# Side-chain replacements in an antibody Fv modelled against a RidA family protein

The target is a RidA family protein from Alphaproteobacteria: MVKRLNFPDIIDSDAPFTSVVVDDRYVFMAGVVAADTAVGQALLGDIAAETREVMETIGKLLGKIDLSMSDIVRVDVHLTDIKQMDAMNRVYGTFFEADAYPARTCVQSEGLYGGSLIEVTCVARLSTG

The starting binder is an antibody Fv, with each chain numbered sequentially: VH: EVQLVESGGGLVQPGGSLRLSCAASGFTVSKYTIHWVRQAPGKGLEWVGLIYLGRGYTIYDPKFQDRATISADNSKNTAYLQMNSLRAEDTAVYYCARIENGAFSYWGQGTLVTVSS VL: DIQMTQSPSSLSASVGDRVTITCRASRDIGKYLNWYQQKPGKAPKVLIYYADELAEGVPSRFSGSGSGTDYTLTISSLQPEDFATYYCLQLYDLTFTFGQGTKVEIK

Modelled complex:
């Protein structure tokens, strides 16, 4: 059975999306931007701060379903300026073990919600045992 | 080179109003949050609030929300802090600041506001 | 609001001393803490990002540590230019709050 979960204490939105969808072995997460949180809105314009807030928010959402960043298997990253990828990577990499990075795509996008510099979309996998 | 320059400070009587300016150069003010921080003489630092001009929103410390208005003019690359109903305890140096690497990495030199009868 | 309590409020030290300043948050702030140095008549200058990352151009005698609610700024061997006031700042939640400051004076 597909579970559709929202956690308004982490991301409070009336937009037509579900934060976390669990189906069989996989967890599909909505894209997260810094502008999704009040603190993130206060930090807009700084790629390091936006990346950290986005990744911390993803971690909090996963924690709601007893998962962690190590359960992520796929990541899509959208940047408004691809030249900021190295700066983003320096923060992004701290959320994973070096031998356990998820598969990732990183692309440039024309614009992101709320003036955010980065959006991260994740797929996680439930533990089998 | 990122620079922030505050101006508009001075002597004002209790109950008066003052508008401070934060002129930015080396970056586009509308792409960042711009913060105001103040420091009373001999005292610590106190965050006042911010503007993000890109979406036109402001956030304030509740202590200032009824008497402070933060705004910006993108054509002048400048942010503003309007303080009304000034009291003696509002005497302070007012700084504007911008975040980089998750900290206030850029500050102006500050502008002194003195509220005295 | 998250209260930030610095200890001590002031200290006297000699050149070459090891100086330790602590900052306690009223709840877990996830290392979203910065340290600043301020000299009289000047704007604050960032020393440490994210609890323990040294800012560019800051001497290696400065270091930060801590997690959760307890954070520390250490100056391993105090120099004449380090006599200043130091502030912590949390950027974990609104309203952003500074510690009250620690004045480091020459003994």
């Amino acid at each position: 059975m597909v579970k559709r979960l929202n956690f308004p204490d982490i991301i409070d939105s009336d937009a037509p999306f579900t934060s976390v969808v669990v189906d069989d072995r996989y967890v599909f997460m909505a894209g997260v931007v810094a502008a999704d949180t009040a603190v993130g809105q206060a930090l807009l314009g700084d790629i390091a701060a936006e990346t950290r807030e986005v990744m911390e928010t993803i971690g909090k959402l996963l924690g709601k379903i007893d998962l962690s960043m190590s359960d992520i298997v796929r990541v899509d990253v959208h940047l408004t300026d691809i030249k900021q990828m190295d700066a983003m990577n320096r923060v992004y990499g701290t959320f994973f073990e070096a031998d356990a990075y998820p598969a990732r795509t990183c692309v440039q996008s024309e614009g992101l919600y709320g003036g955010s510099l980065i959006e991260v979309t994740c797929v996680a996998r439930l533990s089998t045992g | 080179e990122v620079q922030l320059v505050e101006s508009g400070g001075g002597l004002v009587q209790p109950g008066g109003s003052l508008r401070l300016s934060c002129a930015a150069s080396g970056f586009t003010v509308s792409k960042y949050t711009i913060h105001w921080v103040r420091q009373a003489p001999g005292k610590g630092l106190e965050w006042v609030g911010l503007i993000y001009l890109g979406r036109g929103y402001t956030i304030y410390d509740p202590k200032f929300q009824d008497r402070a208005t933060i705004s910006a003019d993108n054509s002048k690359n400048t942010a503003y802090l309007q303080m009304n109903s000034l009291r003696a305890e509002d005497t302070a140096v007012y700084y504007c600041a911008r975040i980089e690497n998750g900290a206030f990495s850029y500050w102006g030199q500050g502008t002194l506001v003195t509220v005295s009868s | 609001d998250i209260q930030m309590t610095q200890s001590p409020s002031s200290l006297s030290a000699s050149v070459g001393d090891r100086v330790t300043i602590t900052c306690r948050a009223s709840r877990d702030i996830g290392k979203y803490l910065n340290w600043y140095q301020q000299k009289p008549g000047k704007a604050p200058k960032v020393l440490i990002y994210y609890a323990d990352e040294l800012a560019e151009g800051v001497p290696s005698r400065f270091s930060g540590s801590g997690s959760g609610t307890d954070y520390t700024l250490t100056i391993s061997s105090l120099q004449p230019e380090d006599f200043a006031t130091y502030y912590c700042l949390q950027l974990y939640d609104l309203t952003f709050t500074f510690g009250q400051g620690t004045k480091v004076e020459i003994k």

All structures here are computed, and every binding outcome is inferred from them without measurement.

## Trial 1

The H:T33Q + L:Y50L form of the binder is predicted to grip the target far less tightly, and is set aside. (H: and L: mark the binder's heavy and light chains; unprefixed residues are the target's.) Originally, H:Thr33 in CDR-H1 lies against Ala42 and Leu44 and hydrogen-bonds to their backbones, while L:Tyr50 in CDR-L2 rests on Arg52 and hydrogen-bonds to Glu56. Glutamine may be too long for the first site, and leucine lacks tyrosine's hydroxyl. The variant cannot be placed reliably, so both explanations are tentative.

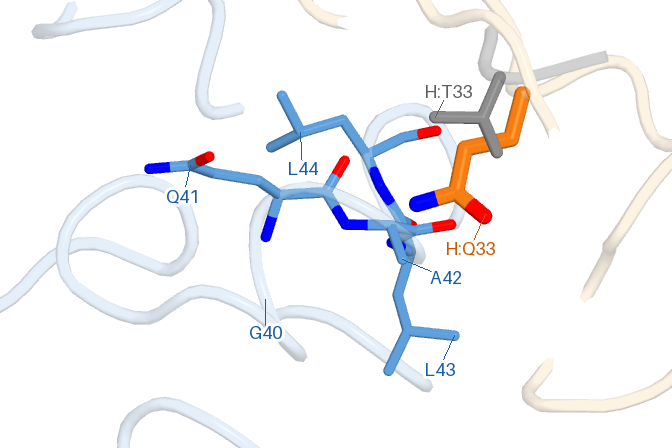
H:T33Q, overlaid on the earlier pose near Ala42 and Leu44, with the old side chain gray, the new one orange and target residues blue. Throughout, dashed lines are the polar contacts of just the one model drawn; a bond that most other predictions lack is treated as absent in the text.

## Trial 2

With H:Y52F + H:R55Q + L:Y32N, predicted binding moves upward, and all three replacements are carried forward. In CDR-H2, H:Phe52 keeps the tyrosine's contact with Leu44 but loses its hydrogen bond to the Gly115 backbone. H:Gln55 touches Gly115 as well as Gly114. In CDR-L1, L:Asn32 exchanges a ring lying on Arg52 and Glu56 for a hydrogen bond to Glu56. Elsewhere, L:Tyr92 gains a hydrogen bond to Lys60 and L:Phe96 reaches Val39. The benefit cannot be assigned to any single replacement.

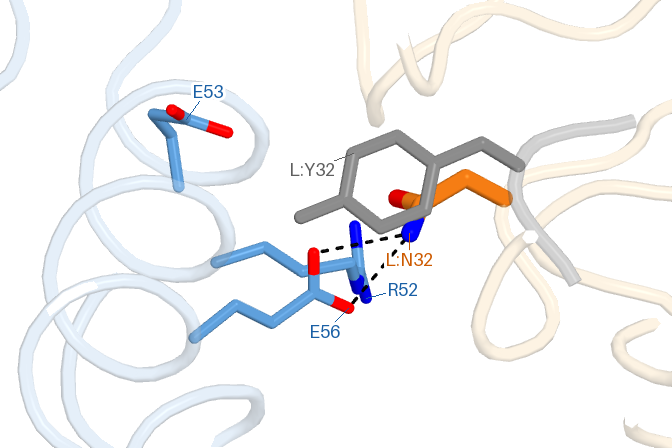
L:Y32N beside Arg52, Glu53 and Glu56.

## Trial 3

Relative to the best design so far, H:Y32A + L:Y92W + L:F96H is expected to be very detrimental to binding, and is dropped. Beforehand, H:Tyr32 covers Gly45, while in CDR-L3, L:Tyr92 bonds to Lys60 and L:Phe96 meets Val39, Ala42 and Leu43. The replacements remove a ring, remove a hydroxyl and bring polarity to a hydrophobic patch, respectively. Any of these could matter, and no dependable pose emerges to distinguish them.

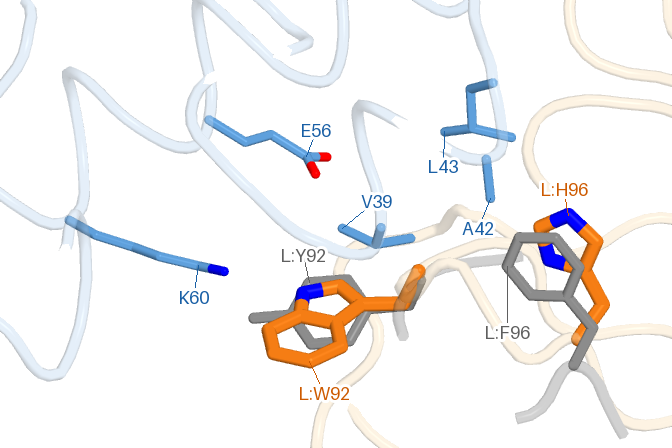
L:Y92W and L:F96H, overlaid on the earlier pose with Val39, Ala42, Leu43 and Lys60.

## Trial 4

The predicted effect of H:G102E + L:D93E is much stronger binding, and this becomes the best design so far. In CDR-H3, H:Glu102 retains the glycine's backbone hydrogen bond to Asp46. Its side chain now lies along Ala48 and Ala49 and forms a salt bridge with Arg52. L:Tyr50 also gains a hydrogen bond to Arg52, and H:His35 settles against Ala42. Since L:Glu93 only grazes Val39, as the aspartate did, H:Glu102 is the more plausible cause, although it is not tested alone.

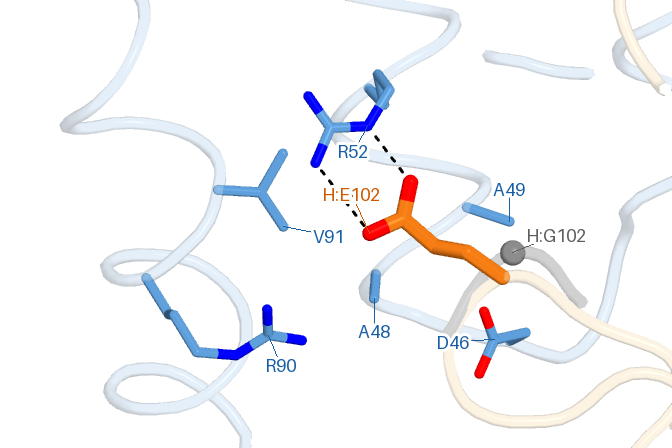
H:G102E with Asp46, Ala48, Ala49 and Arg52.

## Trial 5

The H:I99E + H:N101Q variant is expected to hold the target far more weakly, and is not kept. In CDR-H3, H:Ile99 sits against Leu43 and Asp46, and H:Asn101 makes a backbone hydrogen bond to Asp46. Glutamate in place of H:Ile99 would bring negative charge beside both a leucine and another acid, which may explain the loss. However, the model finds no trustworthy pose, and the longer H:Gln101 could also contribute.

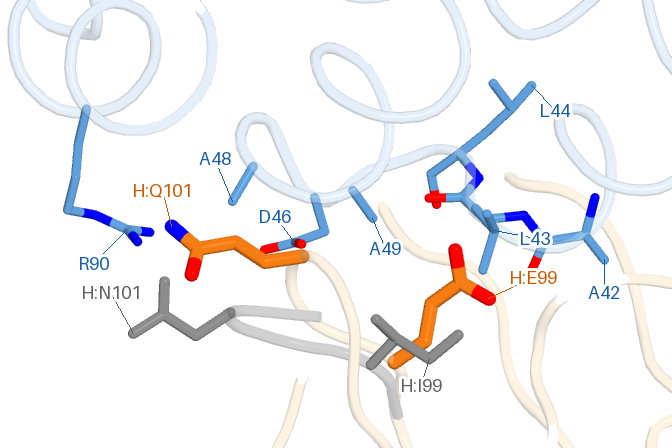
H:I99E and H:N101Q, overlaid on the earlier pose near Leu43 and Asp46.

## Trial 6

For H:G56S + L:N32R, predicted binding shows no clear movement, and the best design so far stands. Neither H:Gly56 nor its serine replacement touches the target consistently. L:Arg32 trades the asparagine's hydrogen bond to Glu56 for salt bridges with Glu53 and Glu56, and lies against Arg52. Desolvation costs and the neighbouring positive charge may offset those bridges.

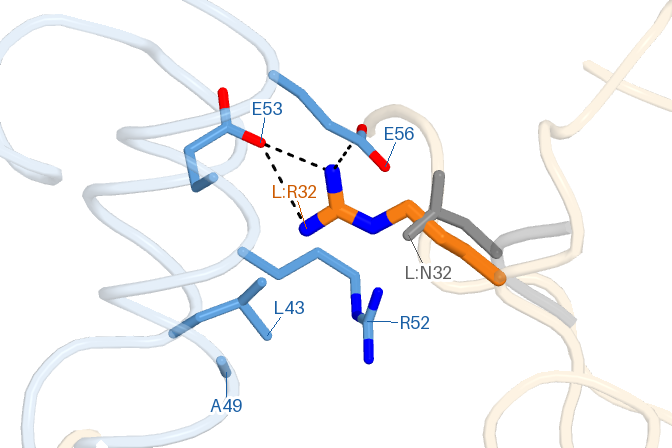
L:N32R among Arg52, Glu53 and Glu56.

## Trial 7

L:F96W is predicted to be neutral for binding, and is not adopted. The phenylalanine contacts Val39 and Ala42, whereas the larger tryptophan contacts Ala42 and Leu43. L:Tyr50 also loses its hydrogen bond to Arg52. The hydrophobic patch appears to accept either ring, with the extra bulk merely relocating the contact.

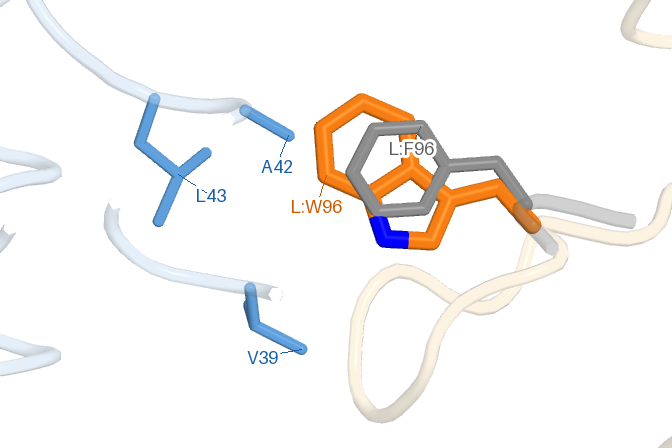
L:F96W against Val39, Ala42 and Leu43.

## Trial 8

The predicted effect of H:F52I + L:Y50W is weaker binding, so both are discarded. H:Ile52 keeps Leu44 and adds Gln41, while L:Trp50 stays on Arg52 without the tyrosine's hydrogen bond. CDR-H1 is also disturbed: H:Tyr32 leaves Gly45, and H:Thr33 stops packing against Leu44 and switches a hydrogen bond from the Ala42 backbone to that of Gln41. A new bond from H:Arg98 to the Gly45 backbone apparently fails to compensate. Either replacement could be responsible.

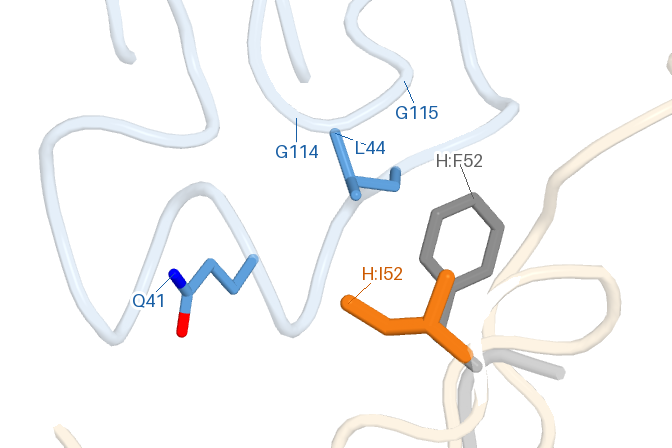
H:F52I with Gln41, Leu44, Gly114 and Gly115.

## Trial 9

The H:L50Q form is predicted to grip the target about as tightly, and the leucine stays. Both side chains touch Ala42 from CDR-H2, and the new amide finds no hydrogen-bonding partner on the target. H:Thr33 rearranges as in trial 8, while H:Tyr57 gains contact with Leu44. These changes may roughly cancel.

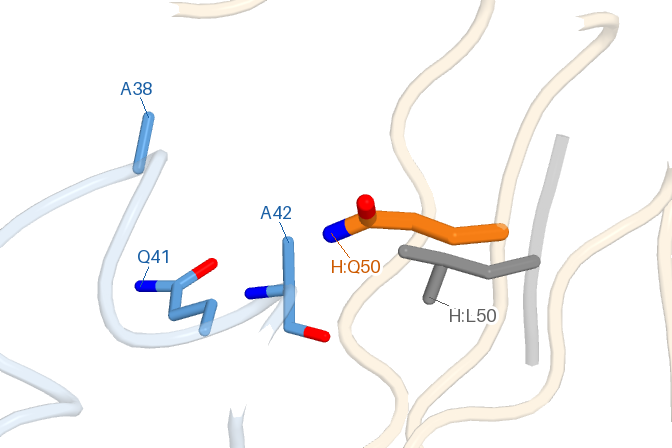
H:L50Q near Ala38, Gln41 and Ala42.

## Trial 10

With H:L50F, predicted binding rises, and the replacement joins the best design so far. The ring keeps the leucine's contact with Ala42 and extends to Gln41. H:Tyr57 gives up a hydrogen bond to the Gln41 backbone but now lies against Leu44 and Gly114, and H:Ile59 reaches Ala38. As the only replacement, phenylalanine earns the credit. It probably fills the space over this helix better than leucine or glutamine, helping its neighbours to pack.

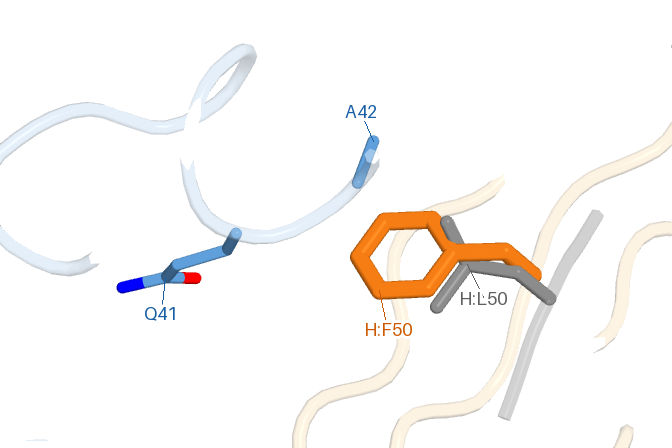
H:L50F over Gln41 and Ala42.

## Trial 11

Relative to the best design so far, L:Y50E is modelled as neutral for binding, and is not retained. Glutamate still lies along Arg52 and converts the tyrosine's hydrogen bond into a salt bridge. It also comes close to the like-charged Glu56, so repulsion plausibly cancels the added attraction.

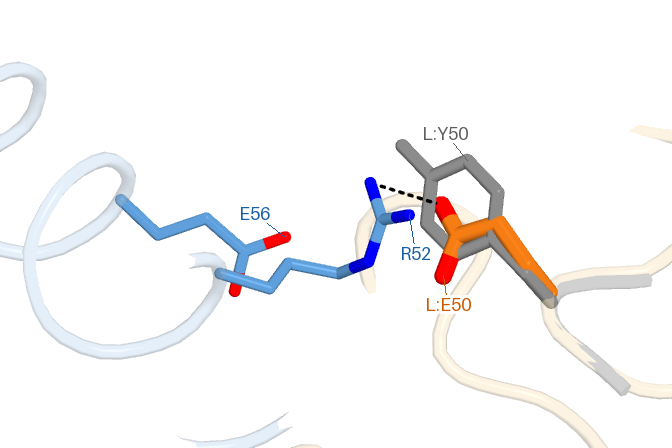
L:Y50E beside Arg52 and Glu56.

## Trial 12

The expected effect of H:T33R + H:Y57N + L:G30R is far weaker binding, and the variant is rejected. H:Arg33 hydrogen-bonds to the backbones of Gln41, Ala42 and Leu44, but no longer packs against Ala42. H:Asn57 loses the tyrosine's contacts with Ala35, Gln41, Leu44 and Gly114. Where glycine only brushed Glu56, L:Arg30 forms salt bridges with Glu53 and Glu56, though it also approaches Lys60. The binder shifts, pulling H:His35 off Ala42 and H:Tyr32 off Gly45. The new polar bonds seem a poor exchange for close packing.

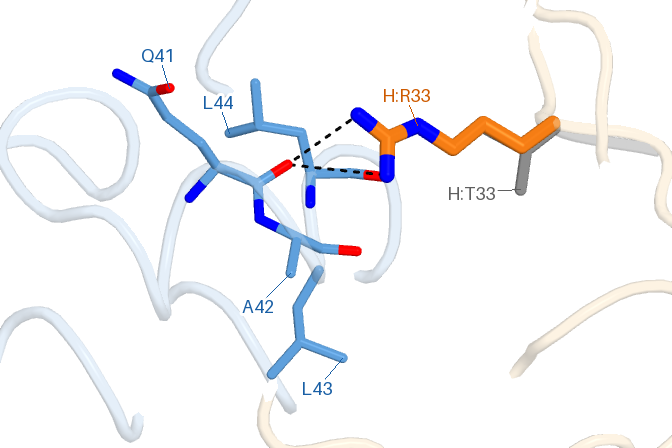
H:T33R near Gln41, Ala42 and Leu44, with the old binder overlaid on the new pose.

## Trial 13

The H:E102K + L:F96Y form is predicted to grip far less tightly, and is abandoned. The binder changes pose: H:Lys102 leaves the glutamate's site at Asp46, Ala48, Ala49 and Arg52, and instead meets Leu44 and Gly115. L:Tyr96 leaves Val39 and Ala42 and hydrogen-bonds to Gln84. Repulsion between lysine and Arg52 would fit trial 4, but the added hydroxyl may also be unwelcome on the hydrophobic patch.

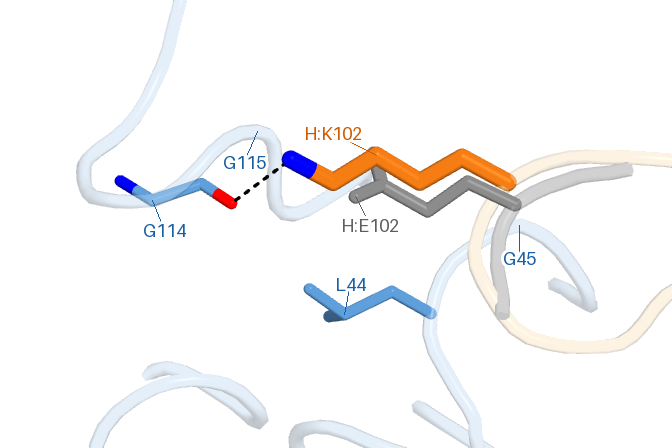
H:E102K near Leu44 and Gly115, with the old binder overlaid on the new pose.

## Trial 14

For H:Y57M + L:Y92D, predicted binding stays about level, and neither replacement is kept. H:Met57 preserves the tyrosine's contacts with Gln41, Leu44 and Gly114, losing only Ala35, which suggests that a flexible hydrophobic chain can serve here. L:Asp92 gives up Lys60 and sits near the like-charged Glu56. The contacts do not explain why this costs so little.

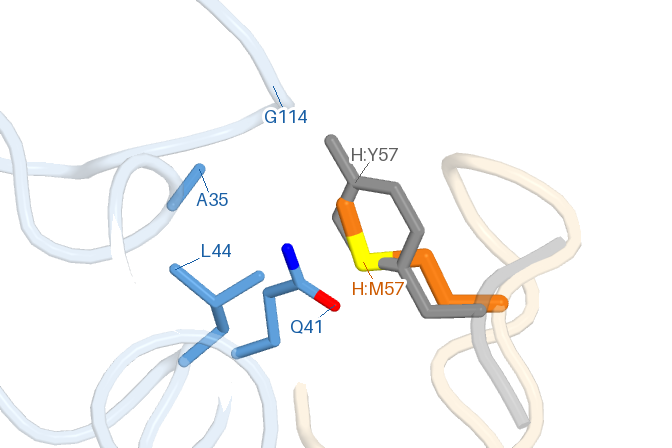
H:Y57M with Ala35, Gln41, Leu44 and Gly114.

## Trial 15

H:E100D is expected to make little difference to binding, so the glutamate remains. This CDR-H3 residue makes only glancing contact with Asp46, and the shorter aspartate places its negative charge close to that acid. L:Phe96 also loses Val39. With neither acid making a favorable pairing here, there is presumably little to lose.

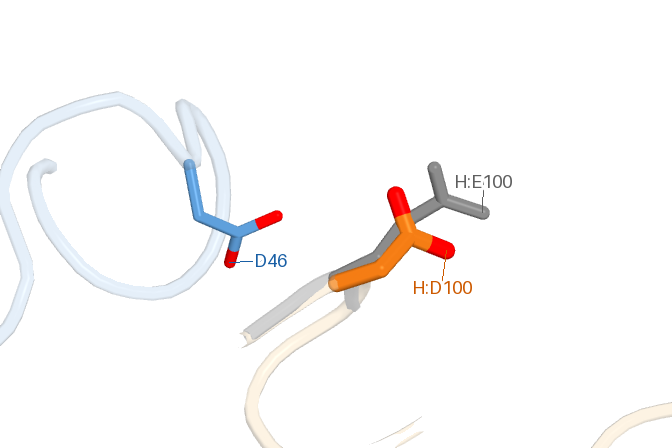
H:E100D near Asp46.

## Trial 16

With H:I59W + L:Y49F, binding is expected to become neither stronger nor weaker, and the pair is left out. H:Trp59 touches Ala38 just as the isoleucine does, so its larger surface finds no new partner. In the framework, neither L:Tyr49 nor L:Phe49 engages the target steadily.

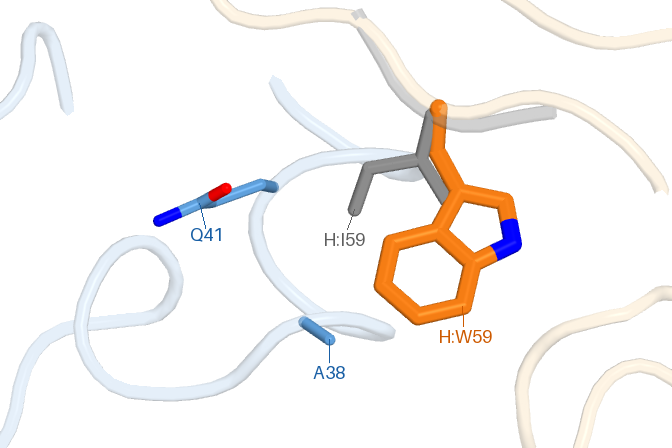
H:I59W beside Ala38 and Gln41.

## Trial 17

The H:F50L + L:N32Y + L:F96W form is predicted to hold the target less tightly, and is not carried forward. H:Leu50 touches Ala42 but not Gln41, and the packing gained by H:Tyr57 and H:Ile59 in trial 10 disappears. L:Tyr32 rests on Glu56 but hydrogen-bonds to Glu53 instead, and L:Trp96 again exchanges Val39 for Leu43. Because L:F96W alone is modelled as neutral in trial 7, losing H:Phe50 is the best-supported explanation, though L:Tyr32 may contribute.

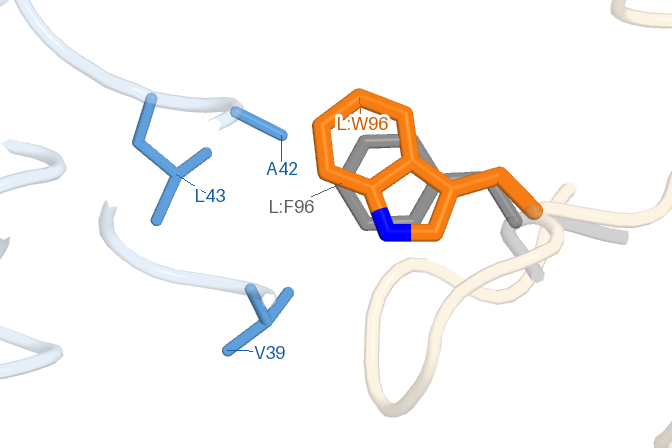
L:F96W with Val39, Ala42 and Leu43.

## The resulting design and the target's preferences

The best design overall is that of trial 10, which carries H:L50F + H:Y52F + H:R55Q + H:G102E + L:Y32N + L:D93E. Its interface is modelled with confidence, and it is predicted to bind far better than the starting Fv.

Its sequence is: VH: EVQLVESGGGLVQPGGSLRLSCAASGFTVSKYTIHWVRQAPGKGLEWVGFIFLGQGYTIYDPKFQDRATISADNSKNTAYLQMNSLRAEDTAVYYCARIENEAFSYWGQGTLVTVSS VL: DIQMTQSPSSLSASVGDRVTITCRASRDIGKNLNWYQQKPGKAPKVLIYYADELAEGVPSRFSGSGSGTDYTLTISSLQPEDFATYYCLQLYELTFTFGQGTKVEIK

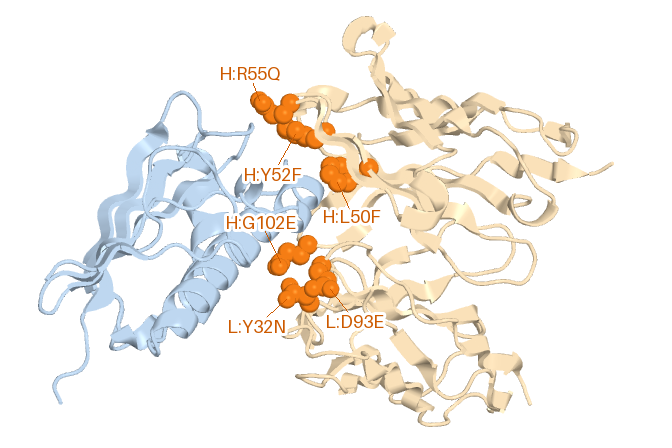
The final complex, with the target pale blue, the binder pale orange and side chains that differ from the start as orange spheres.

The predictions favor close, largely hydrophobic packing over the target's surface from Ala38 to Gly45. H:Thr33 and H:His35 anchor the binder to exposed backbone, H:Tyr32 covers Gly45 and H:Ile99 meets Leu43. Phenylalanine at H:50 is the only gain isolated by a single replacement. Around it, the models accommodate phenylalanine at H:52, tyrosine or methionine at H:57, and phenylalanine or tryptophan at L:96.

On the adjoining charged helix, they favor glutamate at H:102, reaching across Ala48 and Ala49 to Arg52 while the CDR-H3 backbone bonds to Asp46. Polar partners at L:32 and L:50 suit Glu56 and Arg52, but further salt bridges bring no predicted gain where a like charge lies nearby.

The replacements to avoid are long side chains at H:33, an acid at H:99, lysine at H:102, a short polar residue at H:57, and histidine or tyrosine at L:96. Each appears only in combination with other replacements, so these cautions are inferences from variants predicted to bind far less well.